Antibody Fv variants against a Verrucomicrobiota adenylate kinase

The target, adenylate kinase from Verrucomicrobiota: MNQLRSLNIEHVSLAELIRQEISRGSSLGSTVERTLRQESLLSDETSIALARRWFWSRKPDAGFALTGFPATLLQAKVFDEWLDARDENLTGVIAAADSSESLVEHYRTLGLLLEGEALSAA

The starting Fv: VH: QVQLVQSGAEVKKPGASVKVSCKASGYTPGLMFIHWVRQAPGQGLEWMGRINLSIGKIKYAPRLQDRVTMTRDTSTSTVYMELSSLRSEDTAVYYCARRGGRAGAMEYWGQGTTVTVSS VL: DVVMTQSPLSLPVTLGQPASISCKSSQSLEDEYRERALNWFQQRPGQSPRRLIYEASNRDSGVPDRFSGSGSGTDFTLKISRVEAEDVGVYYCMQHWQFPLTFGQGTRLEIK

Modelled complex:
Amino acid sequence: MNQLRSLNIEHVSLAELIRQEISRGSSLGSTVERTLRQESLLSDETSIALARRWFWSRKPDAGFALTGFPATLLQAKVFDEWLDARDENLTGVIAAADSSESLVEHYRTLGLLLEGEALSAA
Amino acid sequence: QVQLVQSGAEVKKPGASVKVSCKASGYTPGLMFIHWVRQAPGQGLEWMGRINLSIGKIKYAPRLQDRVTMTRDTSTSTVYMELSSLRSEDTAVYYCARRGGRAGAMEYWGQGTTVTVSS
Amino acid sequence: DVVMTQSPLSLPVTLGQPASISCKSSQSLEDEYRERALNWFQQRPGQSPRRLIYEASNRDSGVPDRFSGSGSGTDFTLKISRVEAEDVGVYYCMQHWQFPLTFGQGTRLEIK
């Protein structure tokens, strides 16, 4: 995250987006709240819906550091499409320790994966 | 400050190919997508495709995908559009365009490259 | 493909009078989250296109405030509150909701 674009980077997390949506009282917020109360994982559809509002409302000239999304390969491919639609590129991705192999490989193939472990190992 | 400078006018015969260049100054790492748009004399604008200058990923207009090739040279921040099997209806001004800091595509436009296809 | 239909195609206007250009898309250019994916361009005689409006209603830097964009869904409008001589040219709407990107046919604005 610390290798992403401009010095004026806005930090956004899926957890914050969840909290905002629940407090908004929307039908999506109710679905998310129920899912979390049942200790279930959010579906790809739900996670995408949460991130979509933030993505399309953000200022296009500001950088961002986003955590908690994408968490699956499907979410990453949707995110790629949103970035393509705005003519934007990510500058880097740092994988969480519990990221799926397919998600990590997706960003490695694009040349975006940042290897924090490599710096620690040196 | 962003400038898109295109190569000069071309005259070609039917069946030939043409390759137009577009050099982008004012590099912005996250915003390096270049669109190509053409305009036949007296006609409207037609989107031809878009290339991601950073990773080379391309979307072509389906109507042209069999004849258009887009390539890039990241070291010079230059993209190329090549149109093959030229016909007289390919006579047009060819523009490159890119996004700026604001939302929406095609804030900045090149000066245009006139391609004339005649026998 | 999303079809963009402009009207009128020819627009003679008296100096100082308002002008209004319609652009209709064959499908919505927005949804609950994604804002209107519509741009307006001006092409003066002999020049490259210039973007005036992005996301239906936001003026680009340096665009006079007599230009305004409005609309939603499938129906969009560009208005010029008081036409000036330098406004002569062709105006295009363009959608960037989905590939391929498509333009309206253009509206030629002339001073009568």

The site centers on target D84 through N89, where a helix ends in a loop and presents three acidic side chains. At the start, heavy K57 forms a salt bridge with target D84, heavy R50 and H35 hold target D87, and heavy N52 hydrogen bonds to target N89. CDR-H3 reaches a second target loop at P60 and D61, while light Y33 and R34 rest on the target helix carrying R52, R53 and W56.

Numbering runs sequentially along each chain, with no antibody scheme applied. Nothing was measured in the lab: every structure and effect here is a computed prediction. Each variant is made from, and compared with, the best design so far, called the baseline.

With heavy A103E/A105F, computed binding goes up, and this becomes the baseline. Both positions are in CDR-H3. Heavy A105 only grazes target D87, whereas phenylalanine lies against target A85, R86 and D87. The glutamate keeps alanine's contact with target P60. Heavy R99 loses its bonds to target P60 and E88, so the added packing may outweigh that cost, though neither mutation is tested alone.

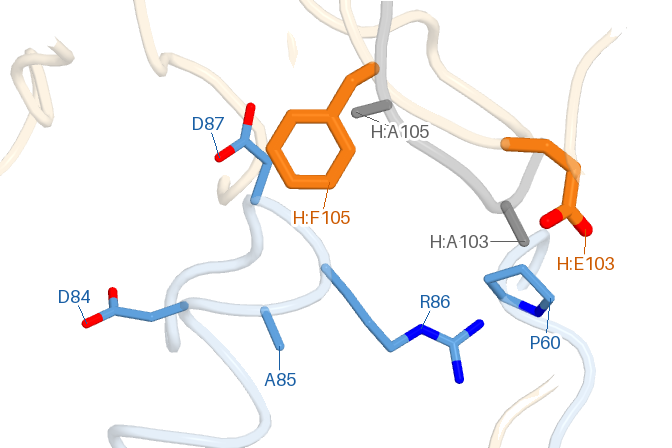
Heavy A103E/A105F beside target P60 and D84 through D87, with old side chains gray, new ones orange and target residues blue. In every panel, a dashed line is a polar contact in that particular model; the text counts only contacts that most of the models share.

Heavy R99Y/light R34L is predicted to bind far more weakly and is dropped. In the baseline, heavy R99 hydrogen bonds to the backbone of target R86 and leans on target D87, while light R34 lies against target W56. The variant has no reliable pose. Removing two positive charges near an acidic site could contribute.

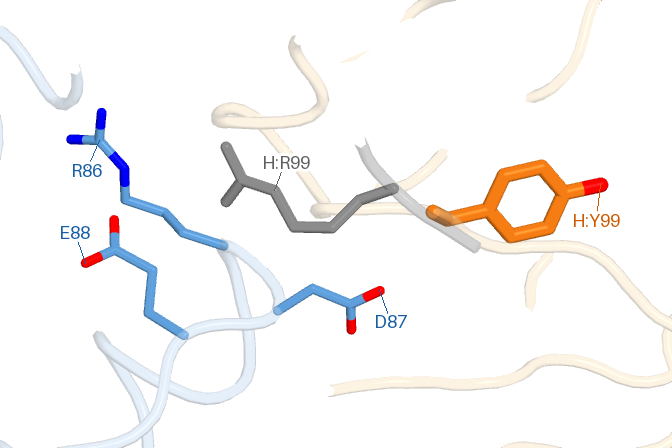
Heavy R99Y laid onto the baseline pose, with target R86, D87 and E88.

Heavy P29S/N52L leaves computed binding about level, so the baseline stays. The serine gives up only a faint contact with target T91. The leucine, in CDR-H2, trades a hydrogen bond to target N89 for packing against it. Elsewhere, heavy I55 gains contact with target L112 and heavy R50 loses bonds to target D84 and D87, so gains and losses may cancel.

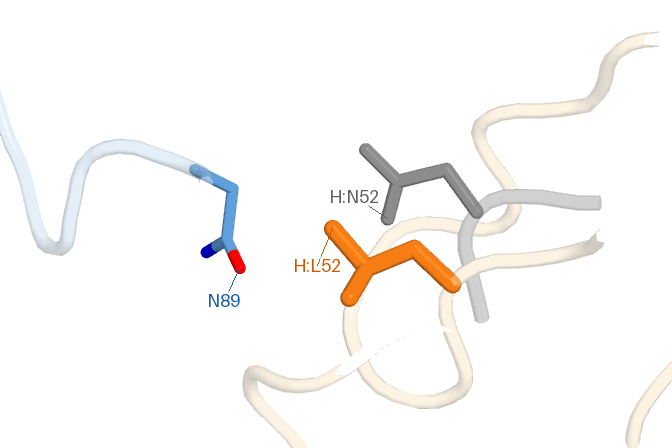
Heavy N52L next to target N89.

Heavy K57V is predicted to diminish binding and is not kept. This CDR-H2 lysine pairs with target D84, whereas the short, uncharged valine merely brushes target L110. Heavy R50 also loses its hydrogen bond to the target D84 backbone. As a single mutation, this suggests that reach and positive charge are useful here.

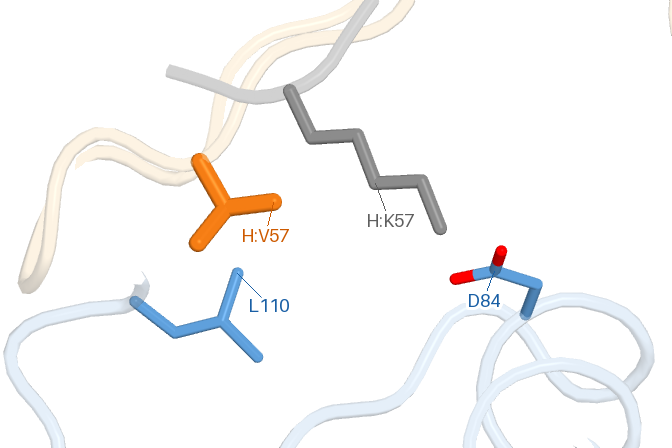
Heavy K57V with target D84 and L110.

Computed binding goes down with heavy R99G/F105A, and the baseline stands. The original side chains both engage target R86 and D87. Neither small replacement keeps a steady contact, and the Fv sits differently on the target. CDR-H3 probably needs some bulk here, although the two losses cannot be separated.

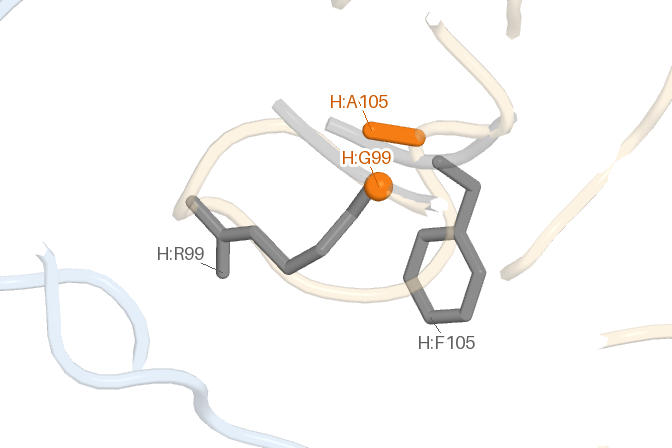
Heavy R99G/F105A with the old binder laid onto the new pose and no target residue close enough to draw.

For heavy R102M/light R34T, computed binding goes down sharply, and both mutations are discarded. Methionine cannot reproduce the salt bridge from heavy R102 to target D61, and threonine offers target W56 much less surface than light R34 does. No dependable pose emerges. Light R34 has now changed in two large drops, which makes it a suspect without proving the case.

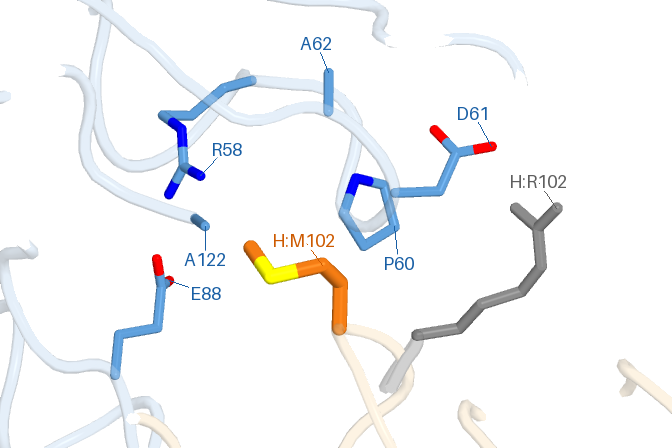
Heavy R102M among target R58, P60, D61 and E88.

Heavy F33T/F105H is predicted to bind much more weakly and is set aside. Heavy F33, in CDR-H1, covers target D87, E88 and N89, but the threonine only skims target D84 in a changed pose. The histidine touches and hydrogen bonds to target D87, without phenylalanine's contacts to target A85 and R86. One new hydrogen bond apparently cannot replace two broad packing surfaces.

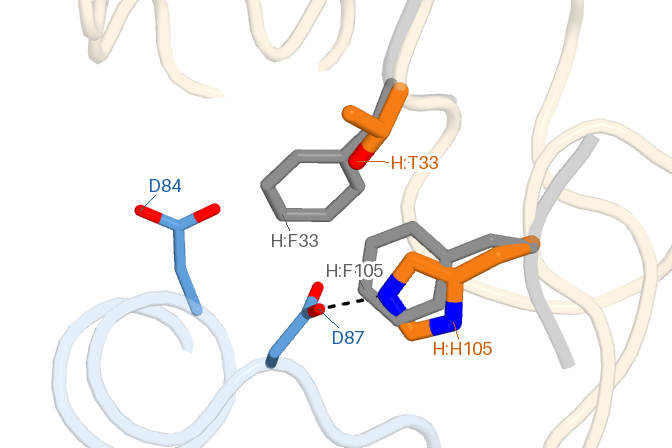
Heavy F33T/F105H near target D84 and D87, with the old binder laid onto the new pose.

With heavy I55L/light F99I, computed binding goes down, so neither is retained. Heavy I55 lightly touches target L110, and leucine does likewise while brushing target N89. In CDR-L3, isoleucine loses the phenylalanine's marginal contact with target D84. The pose shifts, but contacts this faint do not really explain the drop.

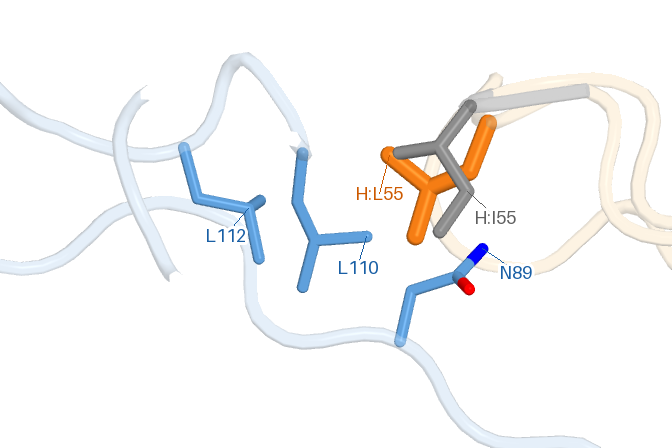
Heavy I55L with target N89, L110 and L112.

Heavy F33R/light R34W is predicted to diminish binding greatly, leaving the baseline unchanged. Arginine might seem suited to target D87 and E88, but it replaces the flat ring that rests on them. Meanwhile, a rigid tryptophan replaces the flexible light chain arginine beside target W56. Either could spoil the fit, and the pose is too uncertain to say which.

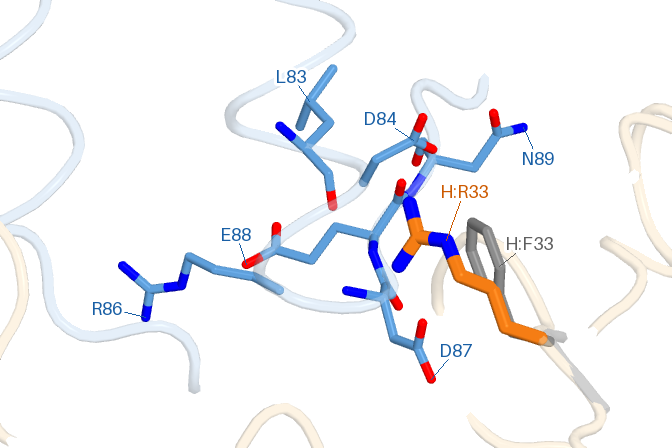
Heavy F33R laid onto the baseline pose, near target D84, D87, E88 and N89.

Heavy H35R sends computed binding far down and is rejected. The CDR-H1 histidine hydrogen bonds to target D87, while the arginine variant cannot be placed with confidence. Opposite charge alone is evidently insufficient, and a likely reading is that arginine is too long for this position.

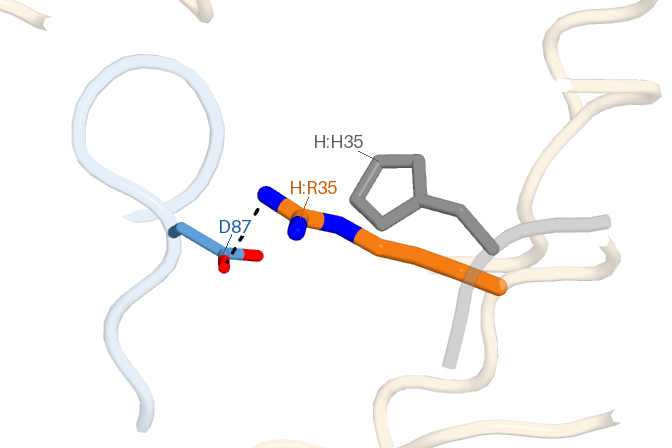
Heavy H35R beside target D87.

Heavy R102G/light H96Y is predicted to bind more tightly, and both mutations join the baseline. Glycine gives up the salt bridge to target D61 and just grazes target P60. The tyrosine loses histidine's faint contact with target A85. The gains appear elsewhere: heavy E103 forms a salt bridge with target R86, heavy K59 forms one with target D84, and heavy R99 settles against target P60, though heavy F105 loses target A85. Glycine may let CDR-H3 rearrange, or the tyrosine may act indirectly. Either way, the bridge to target D61 looks dispensable, adding to the suspicion that light R34T drove the earlier drop.

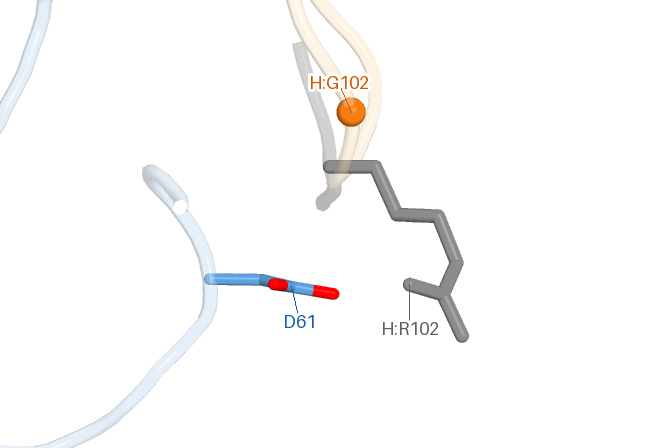
Heavy R102G next to target D61.

Computed binding goes down with heavy F105A/light F99H, which is not carried forward. Alanine loses the ring's packing against target R86 and D87, and histidine loses slight contacts with target A85 and D84. Heavy K57 takes over from heavy K59 at target D84, while heavy F33 and R50 each lose a contact. This again fits a role for bulk at heavy 105, without isolating it.

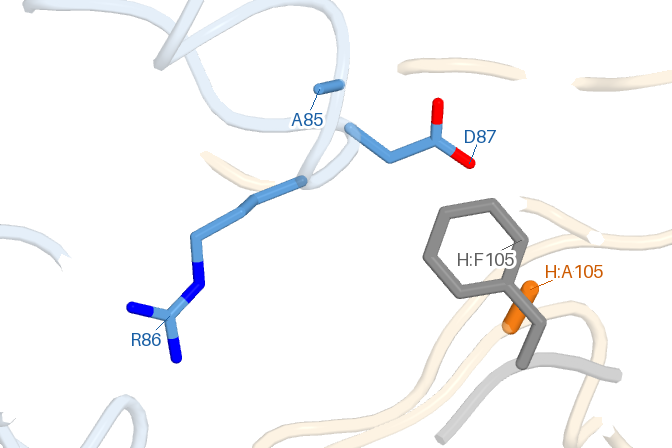
Heavy F105A with target A85, R86 and D87.

Heavy F33Y is predicted to boost binding and becomes the baseline. Tyrosine keeps the ring against target D87 and E88 but no longer covers target N89. That residue instead gains a hydrogen bond from the heavy M32 backbone and packing from heavy N52. Heavy K57 also replaces heavy K59 as a partner for target D84. The new hydroxyl shows no hydrogen bond to the target, so the benefit may come from how its neighbors settle.

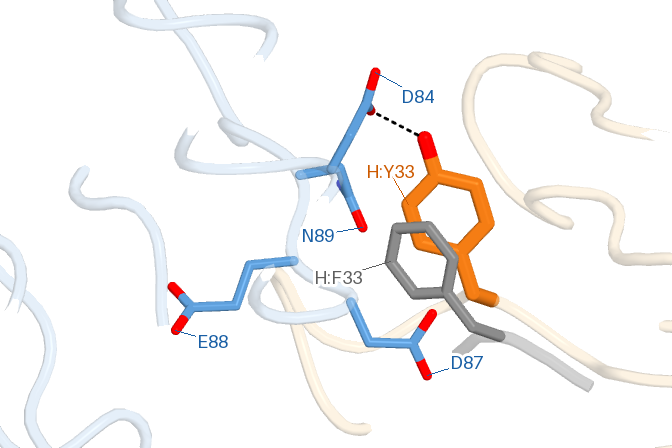
Heavy F33Y with target D84, D87, E88 and N89.

With heavy Y33H/R99W, computed binding goes down steeply, and the baseline holds. Histidine offers target D87 and E88 a smaller, more polar ring. Tryptophan is unlikely to mimic an arginine that touches target P60 and D87 while hydrogen bonding to the target R86 backbone. With no trustworthy pose, both explanations remain guesses.

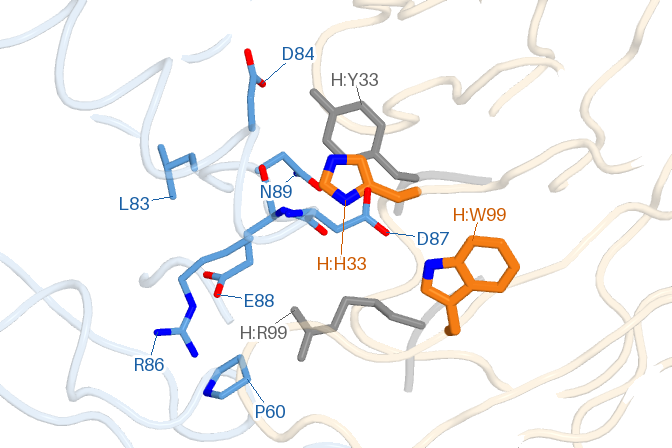
Heavy Y33H/R99W laid onto the baseline pose, near target P60, R86, D87 and E88.

Heavy M32P/G101E is predicted to bind more weakly and is left out. Proline, which has no backbone NH, touches target N89 without the methionine's backbone hydrogen bond, and heavy N52 loses its hold on that residue too. The glutamate loses glycine's backbone hydrogen bond to target D61 and brings a like charge near it. Heavy R99 gains a salt bridge to target E88 but also sits close to positive target R86. The lost hydrogen bonds are a plausible cause.

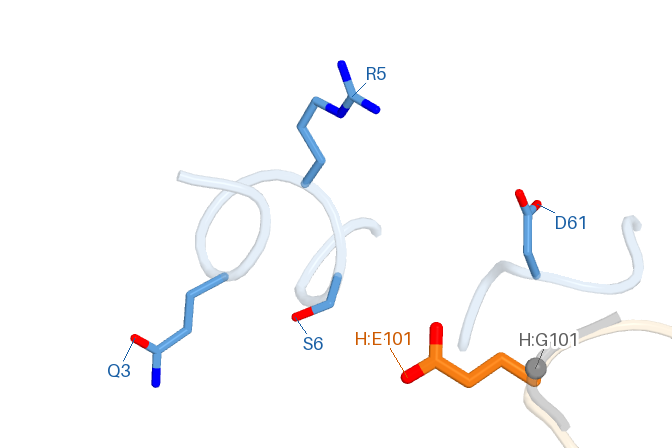
Heavy G101E with target Q3, R5, S6 and D61.

The best design overall carries heavy F33Y/R102G/A103E/A105F and light H96Y. It is predicted to bind far more tightly than the start, with moderate confidence in the modelled interface.

Its sequence: VH: QVQLVQSGAEVKKPGASVKVSCKASGYTPGLMYIHWVRQAPGQGLEWMGRINLSIGKIKYAPRLQDRVTMTRDTSTSTVYMELSSLRSEDTAVYYCARRGGGEGFMEYWGQGTTVTVSS VL: DVVMTQSPLSLPVTLGQPASISCKSSQSLEDEYRERALNWFQQRPGQSPRRLIYEASNRDSGVPDRFSGSGSGTDFTLKISRVEAEDVGVYYCMQYWQFPLTFGQGTRLEIK

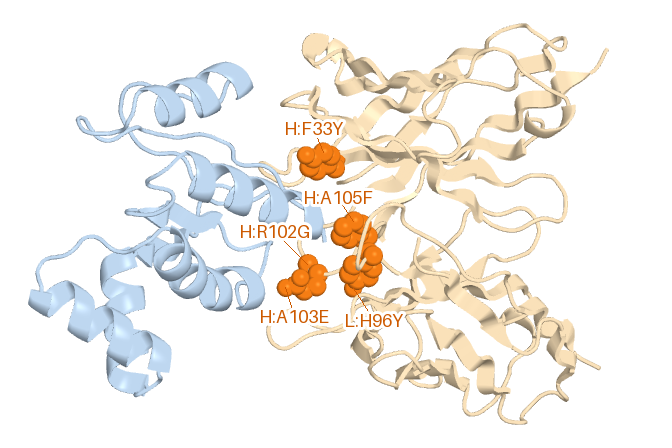
The whole final complex, with the target pale blue, the binder pale orange and side chains that differ from the start as orange spheres.

The predictions favor a binder that surrounds target D84 through N89 with both aromatic packing and well-placed polar groups. Single mutations give the clearest support for tyrosine at heavy 33, a compact histidine at heavy 35 facing target D87, and lysine at heavy 57 facing target D84. Heavy R50, never varied, bridges both of those acids. Paired mutations suggest keeping phenylalanine at heavy 105, arginine at heavy 99, and arginine at light 34 against target W56.

Around that core, the predictions favor glycine at heavy 102, a glutamate at heavy 103 that can reach target R86, and intact backbone hydrogen bonds from heavy M32 to target N89 and from heavy G101 to target D61. They argue against shrinking the aromatic side chains, replacing heavy R99 or light R34, and adding arginine at heavy 33 or 35 simply because the site is acidic.